Interviewer: What chemical problem does this site on an archaeal ribonucleoprotein pose?

Designer: It mixes acidic, basic and oily side chains across helices, strands and loops, so an antibody Fv must cover the greasy parts without stranding the polar ones. All structures and outcomes here come from computation, not measurement.

Interviewer: The target sequence is: MEPSRKPLNMLARQLNSYISVMLKNGVEYKGTMIHCDSYMNVILDKASEHYNGELIANYGQILVRGNNILYIILDATRKK

The starting Fv is: VH: QVQLQESGAEVMKPGASVKISCKATGYTFTDYFMEWMKQRPGGGLEYIGEINADTGQPYYNEKFKGKATFTADTSSNTAYMQLSSLTSEDSAVYYCARNDQDDSYWGQGTTLTVSS VL: DIELTQSPATLSVTPGDSVSLSCRASQSIDDSLHWYQQKSHEPPRLLIKYASDLASGIPSRFSGSGSGTDFTLSINSVETEDFGMYFCGQVYTSPRTFGGGTKLEIK

This is the structural model for those sequences.
């Protein structure tokens, strides 16, 4: 058995937690994850959009497609 | 070597309930979601929903809320789907599946026949 | 829910022919479309991920293209083991949905 490639399992445990999602195109979304599925599609509540560390926009709820995600930060308490 | 082994075919009367099992081997059961699908003869596939095998949190397609109930037993690496209040419209092949962005593994299917 | 419409319903061909199968989504799903093959009495088998990525172990005669709402599965030089049902399925949003299928049969 290979070591687990556990990004989904670790992500799923962060339901209702504040996370940061970096997309392949350089956009970052931050918000409370209220849903995730087996394809790593996530819904963020009270989401904000960031680019190069700058706040671009705020949203209510957004859907982030798993295929667009580069990585996810599970401890998003530090910002720059 | 991922394998999903479903329980055997069932013949049931209208109004009954049935519980279908899906035993997972060849991977860490709690690392993945388990999906459930329905396929009627000659028809396309329908997604019933999925369960997070780690937390037990289910998601149900609205069409199947009240019909299907998912559970997972981490001690036996087995997912379950219960179908309640059976009608002839529930006659189908039911699959469990472990699908994600990279891979797709399906059980062999469980045929359910509901007849009076 | 996102509807997927597959066409044609049946496609009759001779081994060696090249074919294309169509799947159209009721709204844009970017590239979040998978293609499956299903032979009689077997579960579905993943062929193509995310519109164009060949799944592991799938022969290179299978290819996929498209994005947004219009998607195509192509089989270059059909072989006898390719006959069966083909389904598209979207992984863009919950609930997952599937097309009605295209039957590829021997002429």
């Amino acid at each position: 058995m290979e070591p687990s490639r556990k990004p989904l399992n670790m992500l799923a445990r962060q339901l209702n937690s504040y996370i940061s999602v970096m997309l392949k195109n350089g956009v970052e979304y931050k918000g409370t994850m209220i849903h995730c599925d087996s394809y790593m599609n996530v819904i963020l509540d009270k989401a904000s959009e960031h680019y190069n560390g700058e706040l671009i926009a705020n949203y209510g709820q957004i859907l982030v497609r798993g295929n667009n995600i580069l990585y996810i930060i599970l401890d998003a308490t530090r910002k720059k | 070597q991922v394998q999903l082994q479903e329980s055997g075919a069932e013949v049931m009367k209208p109004g009954a309930s049935v519980k279908i099992s899906c035993k997972a081997t060849g991977y860490t059961f709690t690392d993945y979601f388990m999906e459930w699908m329905k396929q009627r003869p000659g028809g396309g596939l329908e997604y019933i929903g999925e369960i997070n095998a780690d937390t037990g949190q289910p998601y149900y397609n609205e069409k199947f809320k009240g019909k299907a109930t998912f559970t997972a037993d981490t001690s036996s690496n087995t997912a379950y789907m219960q179908l309640s209040s059976l009608t002839s419209e529930d006659s189908a092949v039911y699959y469990c599946a472990r699908n994600d962005q990279d891979d797709s593994y399906w059980g062999q299917g469980t045929t359910l026949t509901v007849s009076s | 829910d996102i509807e997927l419409t597959q066409s044609p319903a049946t496609l009759s061909v001779t081994p060696g022919d090249s074919v294309s199968l169509s799947c159209r989504a009721s709204q844009s799903i970017d590239d979040s479309l998978h293609w499956y093959q299903q032979k009689s009495h077997e579960p579905p088998r993943l062929l193509i991920k995310y519109a164009s990525d060949l799944a592991s172990g799938i022969p290179s005669r299978f290819s996929g293209s498209g994005s947004g709402t219009d998607f195509t599965l192509s089989i270059n030089s059909v072989e006898t083991e390719d006959f069966g049902m083909y389904f598209c399925g979207q992984v863009y949003t919950s609930p997952r949905t599937f097309g009605g299928g295209t039957k590829l049969e021997i002429k």

Numbering is sequential along each chain. Binder residues carry HC or LC, for heavy or light chain, and the rest belong to the target. The template is the best design so far.

What happens with HC D31→W + LC S94→Q?

Designer: The aspartate only grazes S4, K6 and N9, and the serine hardly reaches H35 and D37. With both swaps the modelled interaction gets stronger, and this becomes the template. The tryptophan rests on P7, while the glutamine hydrogen-bonds to H35 and lies against D37. Longer side chains probably fill unused space, although some contacts disappear, including the salt bridge from LC R96 to D37.

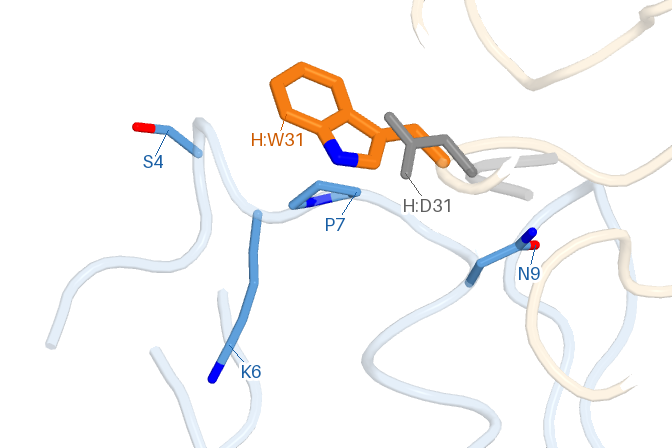
HC D31→W near S4, K6, P7 and N9, with the old side chain gray, the new one orange and target residues blue. These views use one predicted model apiece and draw its polar contacts as dashes; the description keeps to bonds found in a majority of the models.

Interviewer: How about HC W31→D + HC N99→P?

Designer: The tryptophan covers P7, and the asparagine brushes S38 and Y39. This design underperforms in silico, with no reliable placement on the target. Losing the ring against P7 could matter, as could proline constraining the third heavy-chain loop.

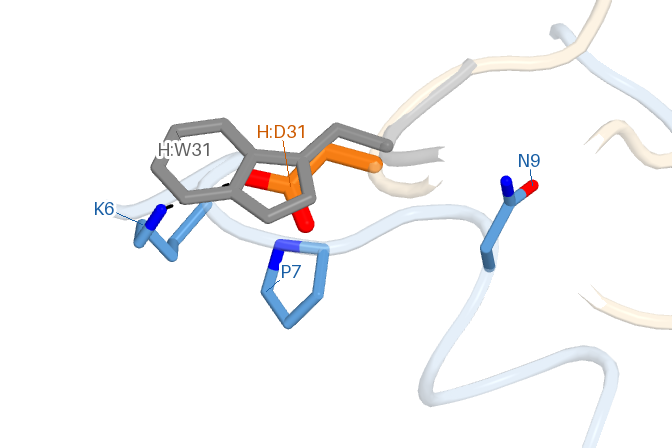
HC W31→D beside K6, P7 and N9.

Interviewer: And HC Y59→W + HC N99→R?

Designer: Both old residues make light contact, the tyrosine with H35 and the asparagine with S38 and Y39. The modelled interaction gets much weaker, and no dependable pose emerges. Both replacements are larger, so crowding is plausible: a light contact need not mean spare room.

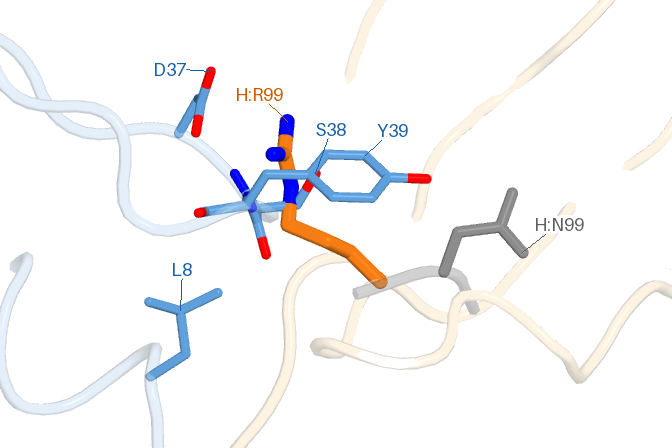
HC N99→R overlaid on the template's pose, near L8, D37, S38 and Y39.

Interviewer: What comes of HC Y32→N + HC E35→Y + HC E50→S?

Designer: The tyrosine skims N9. Both glutamates hydrogen-bond to S38, with HC E50 also reaching its backbone. The combination is expected to hurt badly, and its binding position is uncertain. Removing two carboxylates probably leaves S38 short of hydrogen-bond acceptors, though the swaps cannot be judged separately.

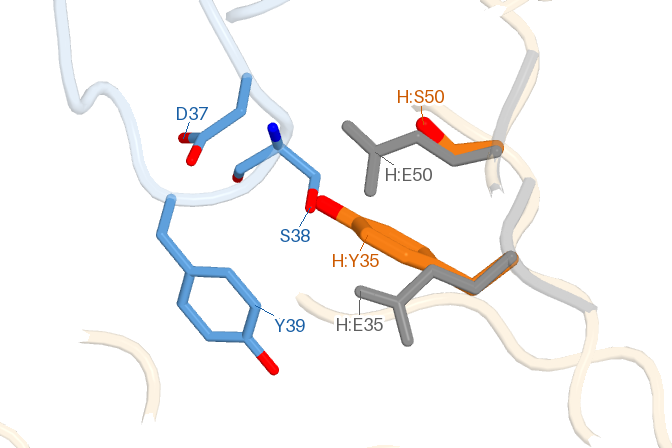
HC E35→Y + HC E50→S superimposed on the template's pose, with D37, S38 and Y39.

Interviewer: What about HC A53→P + LC D31→N + LC Y50→V?

Designer: The alanine has no consistent partner. The aspartate forms a salt bridge with R65 and a hydrogen bond with N67, which the tyrosine also leans on. The modelled interaction weakens, leaving no trustworthy pose. Asparagine cannot offset the charge on R65, and valine has less reach than tyrosine, so either might contribute.

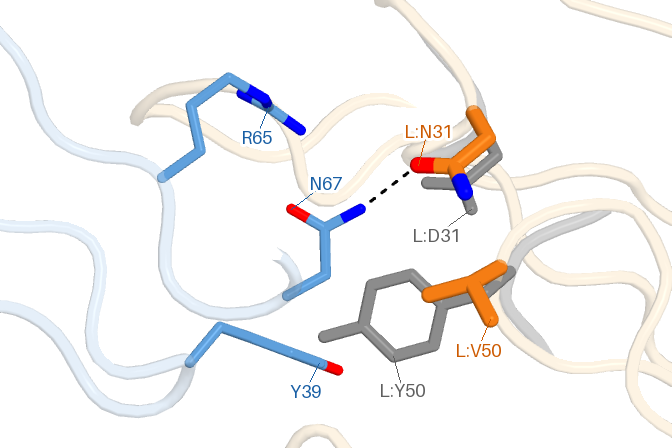
LC D31→N + LC Y50→V around Y39, R65 and N67.

Interviewer: How does HC F33→Y + HC D54→L fare?

Designer: The phenylalanine sits against L8, D37 and S38, while the aspartate touches N9 and pairs with R13. In silico it is a draw, so the template stays. The tyrosine contacts N9, D37 and S38, and the leucine lies along N9, M10 and R13. That nonpolar packing may make up for the lost salt bridge.

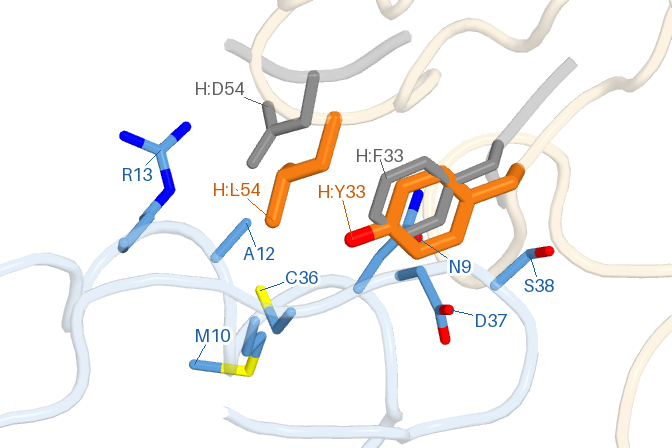
HC F33→Y + HC D54→L among N9, M10, R13, D37 and S38.

Interviewer: And HC N99→S + LC T93→L?

Designer: The asparagine is just within reach of S38 and Y39, as the threonine is of L63. The modelled interaction is essentially unchanged, and neither swap is kept. The replacements make the same faint contacts, while HC E35 loses its hydrogen bond to S38 and LC D31 its bond to N67. A small polar residue seems acceptable at HC 99.

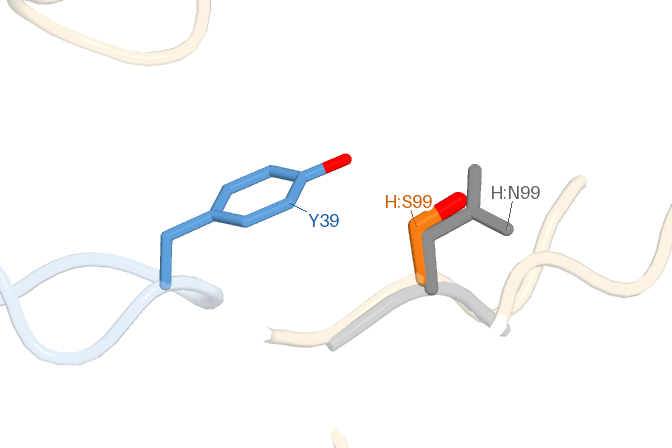
HC N99→S next to Y39.

Interviewer: What do the predictions say about LC S32→D + LC V91→S?

Designer: The serine hydrogen-bonds to R65. The valine presses on Y39, and its backbone bonds to N41. This pair outperforms in silico and joins the template. The new aspartate makes a salt bridge with R65, and the new serine preserves both of the valine's contacts. Charge pairing is a likely explanation, but the smaller side chain beside Y39 may contribute too.

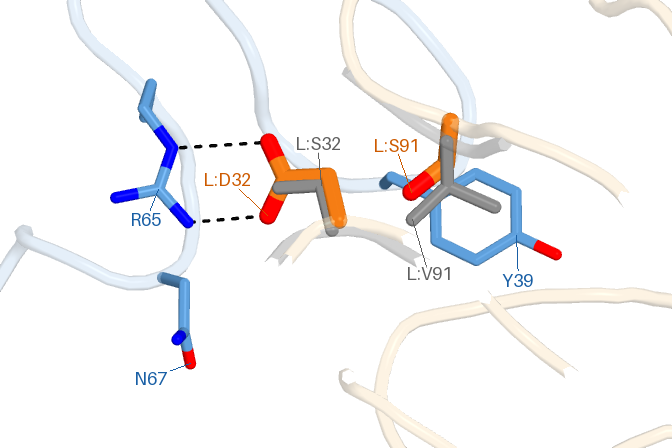
LC V91→S + LC S32→D with Y39, R65 and N67.

Interviewer: Then HC E35→N + LC S91→K?

Designer: The glutamate bonds to S38, and the serine contacts Y39 and, through its backbone, N41. A far weaker interaction is modelled, without a convincing pose. Lysine may be too long to fit beside Y39, and the shorter asparagine may not reach S38.

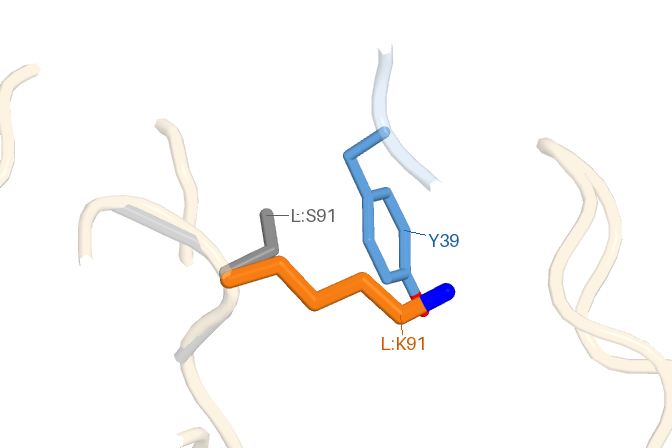
LC S91→K placed on the template's pose beside Y39.

Interviewer: What about HC Q101→M + LC D30→A?

Designer: The glutamine lies on Y39 and M40 and hydrogen-bonds to the G66 backbone, while the aspartate is salt-bridged to R65. Together the swaps are expected neither to help nor to hurt, and the template stands. Methionine packs against Y39, M40 and G66, and alanine still touches R65. Two other aspartates, LC D31 and LC D32, pair with that arginine, which may make a third dispensable.

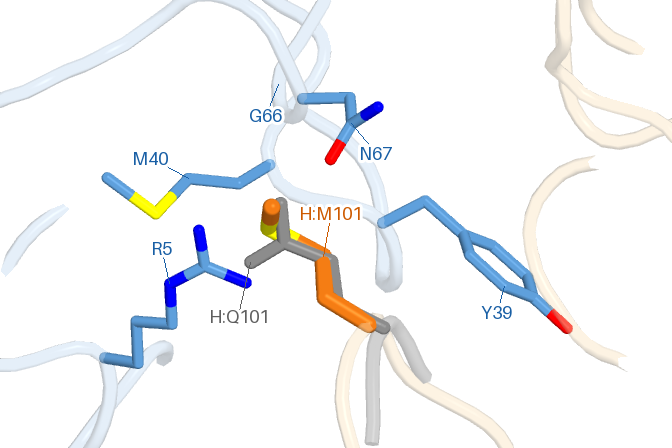
HC Q101→M near R5, Y39, M40, G66 and N67.

Interviewer: How about HC D100→G + LC S91→G?

Designer: The aspartate has only a glancing contact with S38 and Y39, and the serine meets Y39 and N41. The result underperforms in silico. LC G91 keeps the backbone bond to N41 but no longer packs against Y39, and LC R96 trades its hydrogen bond to Y39 for a salt bridge with D37. Y39 probably loses support, and two glycines may also loosen the loops.

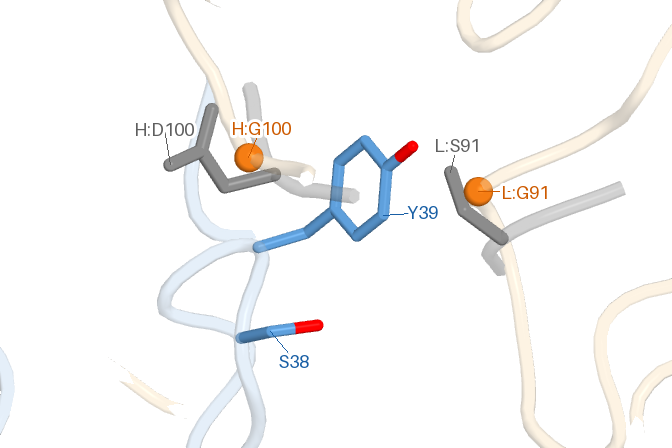
LC S91→G + HC D100→G by S38 and Y39.

Interviewer: And HC T30→S + HC F33→Y + LC S91→L?

Designer: The threonine grazes N9, the phenylalanine covers L8, D37 and S38, and the serine adjoins Y39 and N41. The modelled interaction gets far weaker, with no settled pose. Tyrosine at HC 33 appears in an earlier neutral design, so suspicion falls more on leucine crowding Y39, as lysine might. That remains an inference.

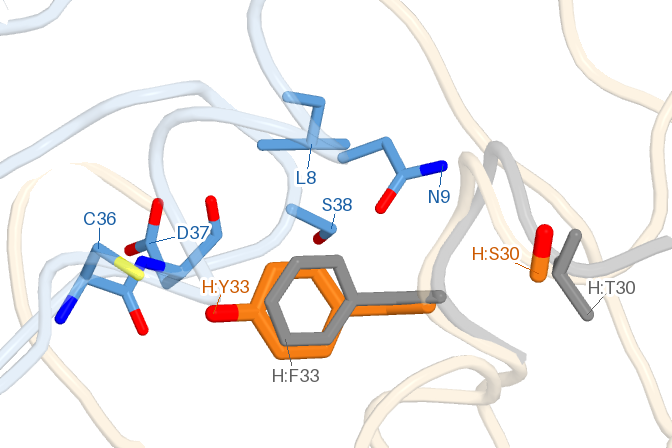
HC F33→Y + HC T30→S laid over the template's pose, near L8, N9, D37 and S38.

Interviewer: What follows from HC F33→M + LC D31→Y?

Designer: The phenylalanine again rests on L8, D37 and S38, and the aspartate links R65 and N67. These swaps are expected to hurt. Methionine keeps the same three neighbours, and tyrosine both touches and hydrogen-bonds to N67, but the salt bridge to R65 is gone. That loss may be responsible, or a flexible chain may pack less well than a ring.

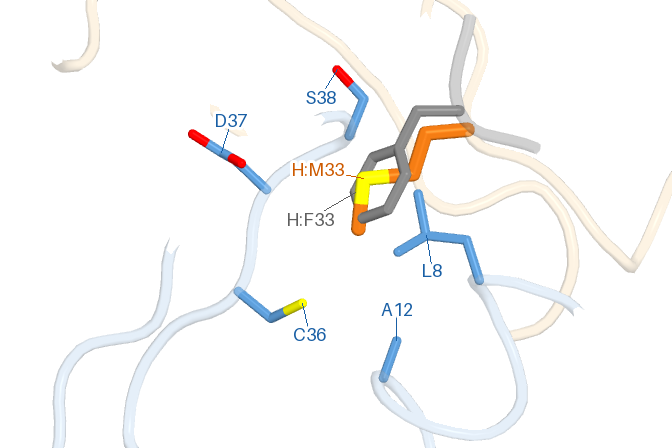
HC F33→M amid L8, A12, C36, D37 and S38.

Interviewer: How does HC F33→L + HC N99→L + HC D100→V do?

Designer: The phenylalanine spans L8, D37 and S38, the asparagine lies against Y39, and the aspartate skims S38 and Y39. The design underperforms severely in silico and has no credible pose. Three branched, oily side chains probably suit this polar loop poorly, in shape or in chemistry.

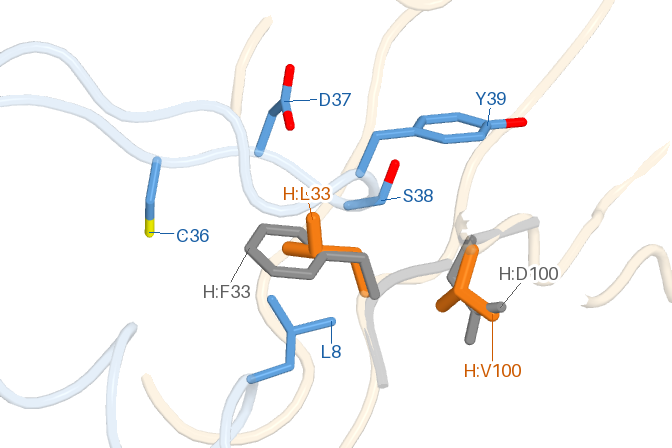
HC F33→L + HC D100→V set on the template's pose, with L8, D37, S38 and Y39.

Interviewer: And HC E50→L + LC Y92→V?

Designer: The glutamate bonds to both the side chain and backbone of S38, and the tyrosine lies against R65. Here the modelled interaction gets weaker. Leucine touches D37 instead, valine still meets R65, and LC Q94 loses its bond to H35. HC N99 gains a backbone bond to S38, but that apparently cannot replace the glutamate's bonds or the tyrosine's broad face.

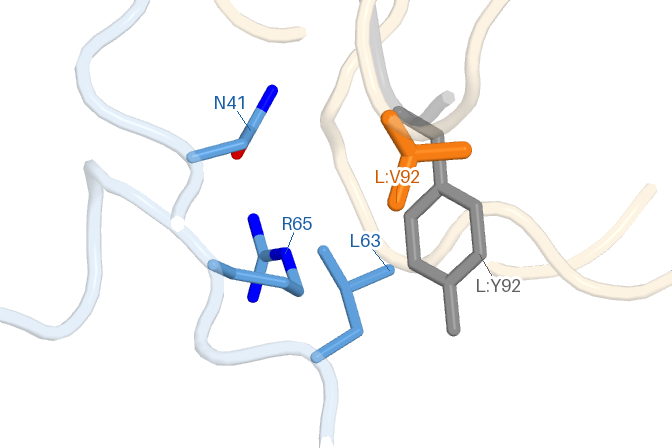
LC Y92→V near N41, L63 and R65.

Interviewer: What about HC N52→T + HC Q101→M + LC D30→A?

Designer: The asparagine hardly touches A12, the glutamine contacts Y39, M40 and G66, and the aspartate pairs with R65. This design outperforms in silico and becomes the template. Methionine and alanine pack as they do in the neutral design containing just those two swaps, which points to the threonine as the difference in this setting. Its own faint contact with A12 does not explain the gain. The effect may be indirect, since HC D54 now hydrogen-bonds to N9 and the HC N99 backbone to S38.

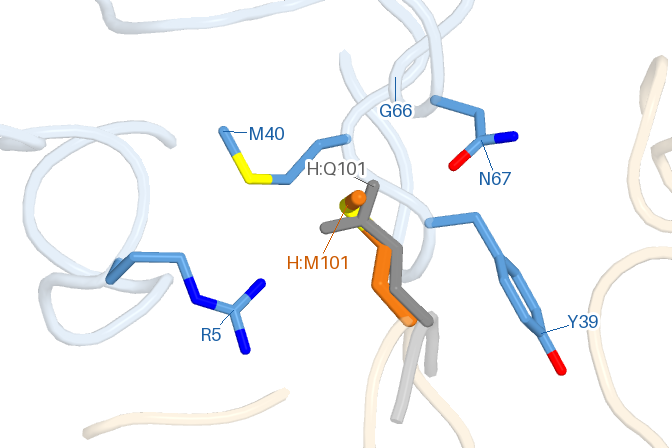
HC Q101→M with R5, Y39, M40, G66 and N67 drawn around it.

Interviewer: Which design is best overall?

Designer: That one, carrying HC D31→W + HC N52→T + HC Q101→M + LC D30→A + LC S32→D + LC V91→S + LC S94→Q. Its modelled interaction is far stronger than the starting design's, although the predicted interface is only moderately certain. Its sequence is: VH: QVQLQESGAEVMKPGASVKISCKATGYTFTWYFMEWMKQRPGGGLEYIGEITADTGQPYYNEKFKGKATFTADTSSNTAYMQLSSLTSEDSAVYYCARNDMDDSYWGQGTTLTVSS VL: DIELTQSPATLSVTPGDSVSLSCRASQSIADDLHWYQQKSHEPPRLLIKYASDLASGIPSRFSGSGSGTDFTLSINSVETEDFGMYFCGQSYTQPRTFGGGTKLEIK

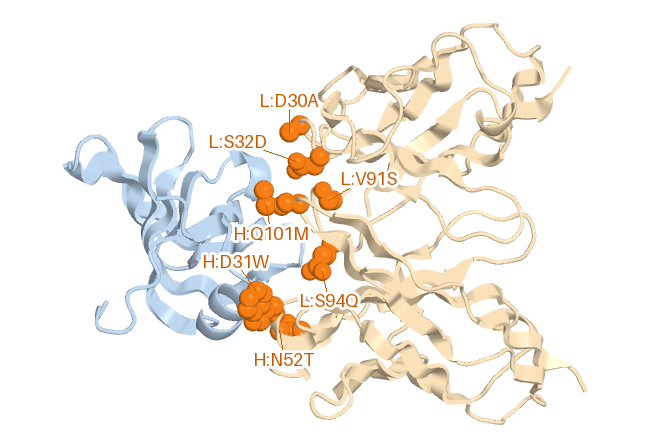
The whole final complex, with the target pale blue, the binder pale orange and side chains that differ from the start as orange spheres.

Interviewer: So what does this target want from a binder?

Designer: The predictions favor acids at LC 31 and LC 32 facing R65, with the acid at LC 30 dispensable. Around S38 they favor glutamate at HC 50, and probably at HC 35. They favor aromatic rings at HC 31 over P7 and at HC 33 against D37 and S38, and keeping tyrosines at LC 50 and LC 92. Glutamine at LC 94 reaches H35, and threonine suits HC 52. Beside Y39, methionine fits at HC 101, while LC 91 and HC 99 seem to want small side chains such as serine.

They disfavor bulky residues at those two positions, glycine at LC 91, proline at HC 99, and removing the carboxylates at HC 50 or LC 31. Because the swaps come in groups, most of these single-position preferences are inferred.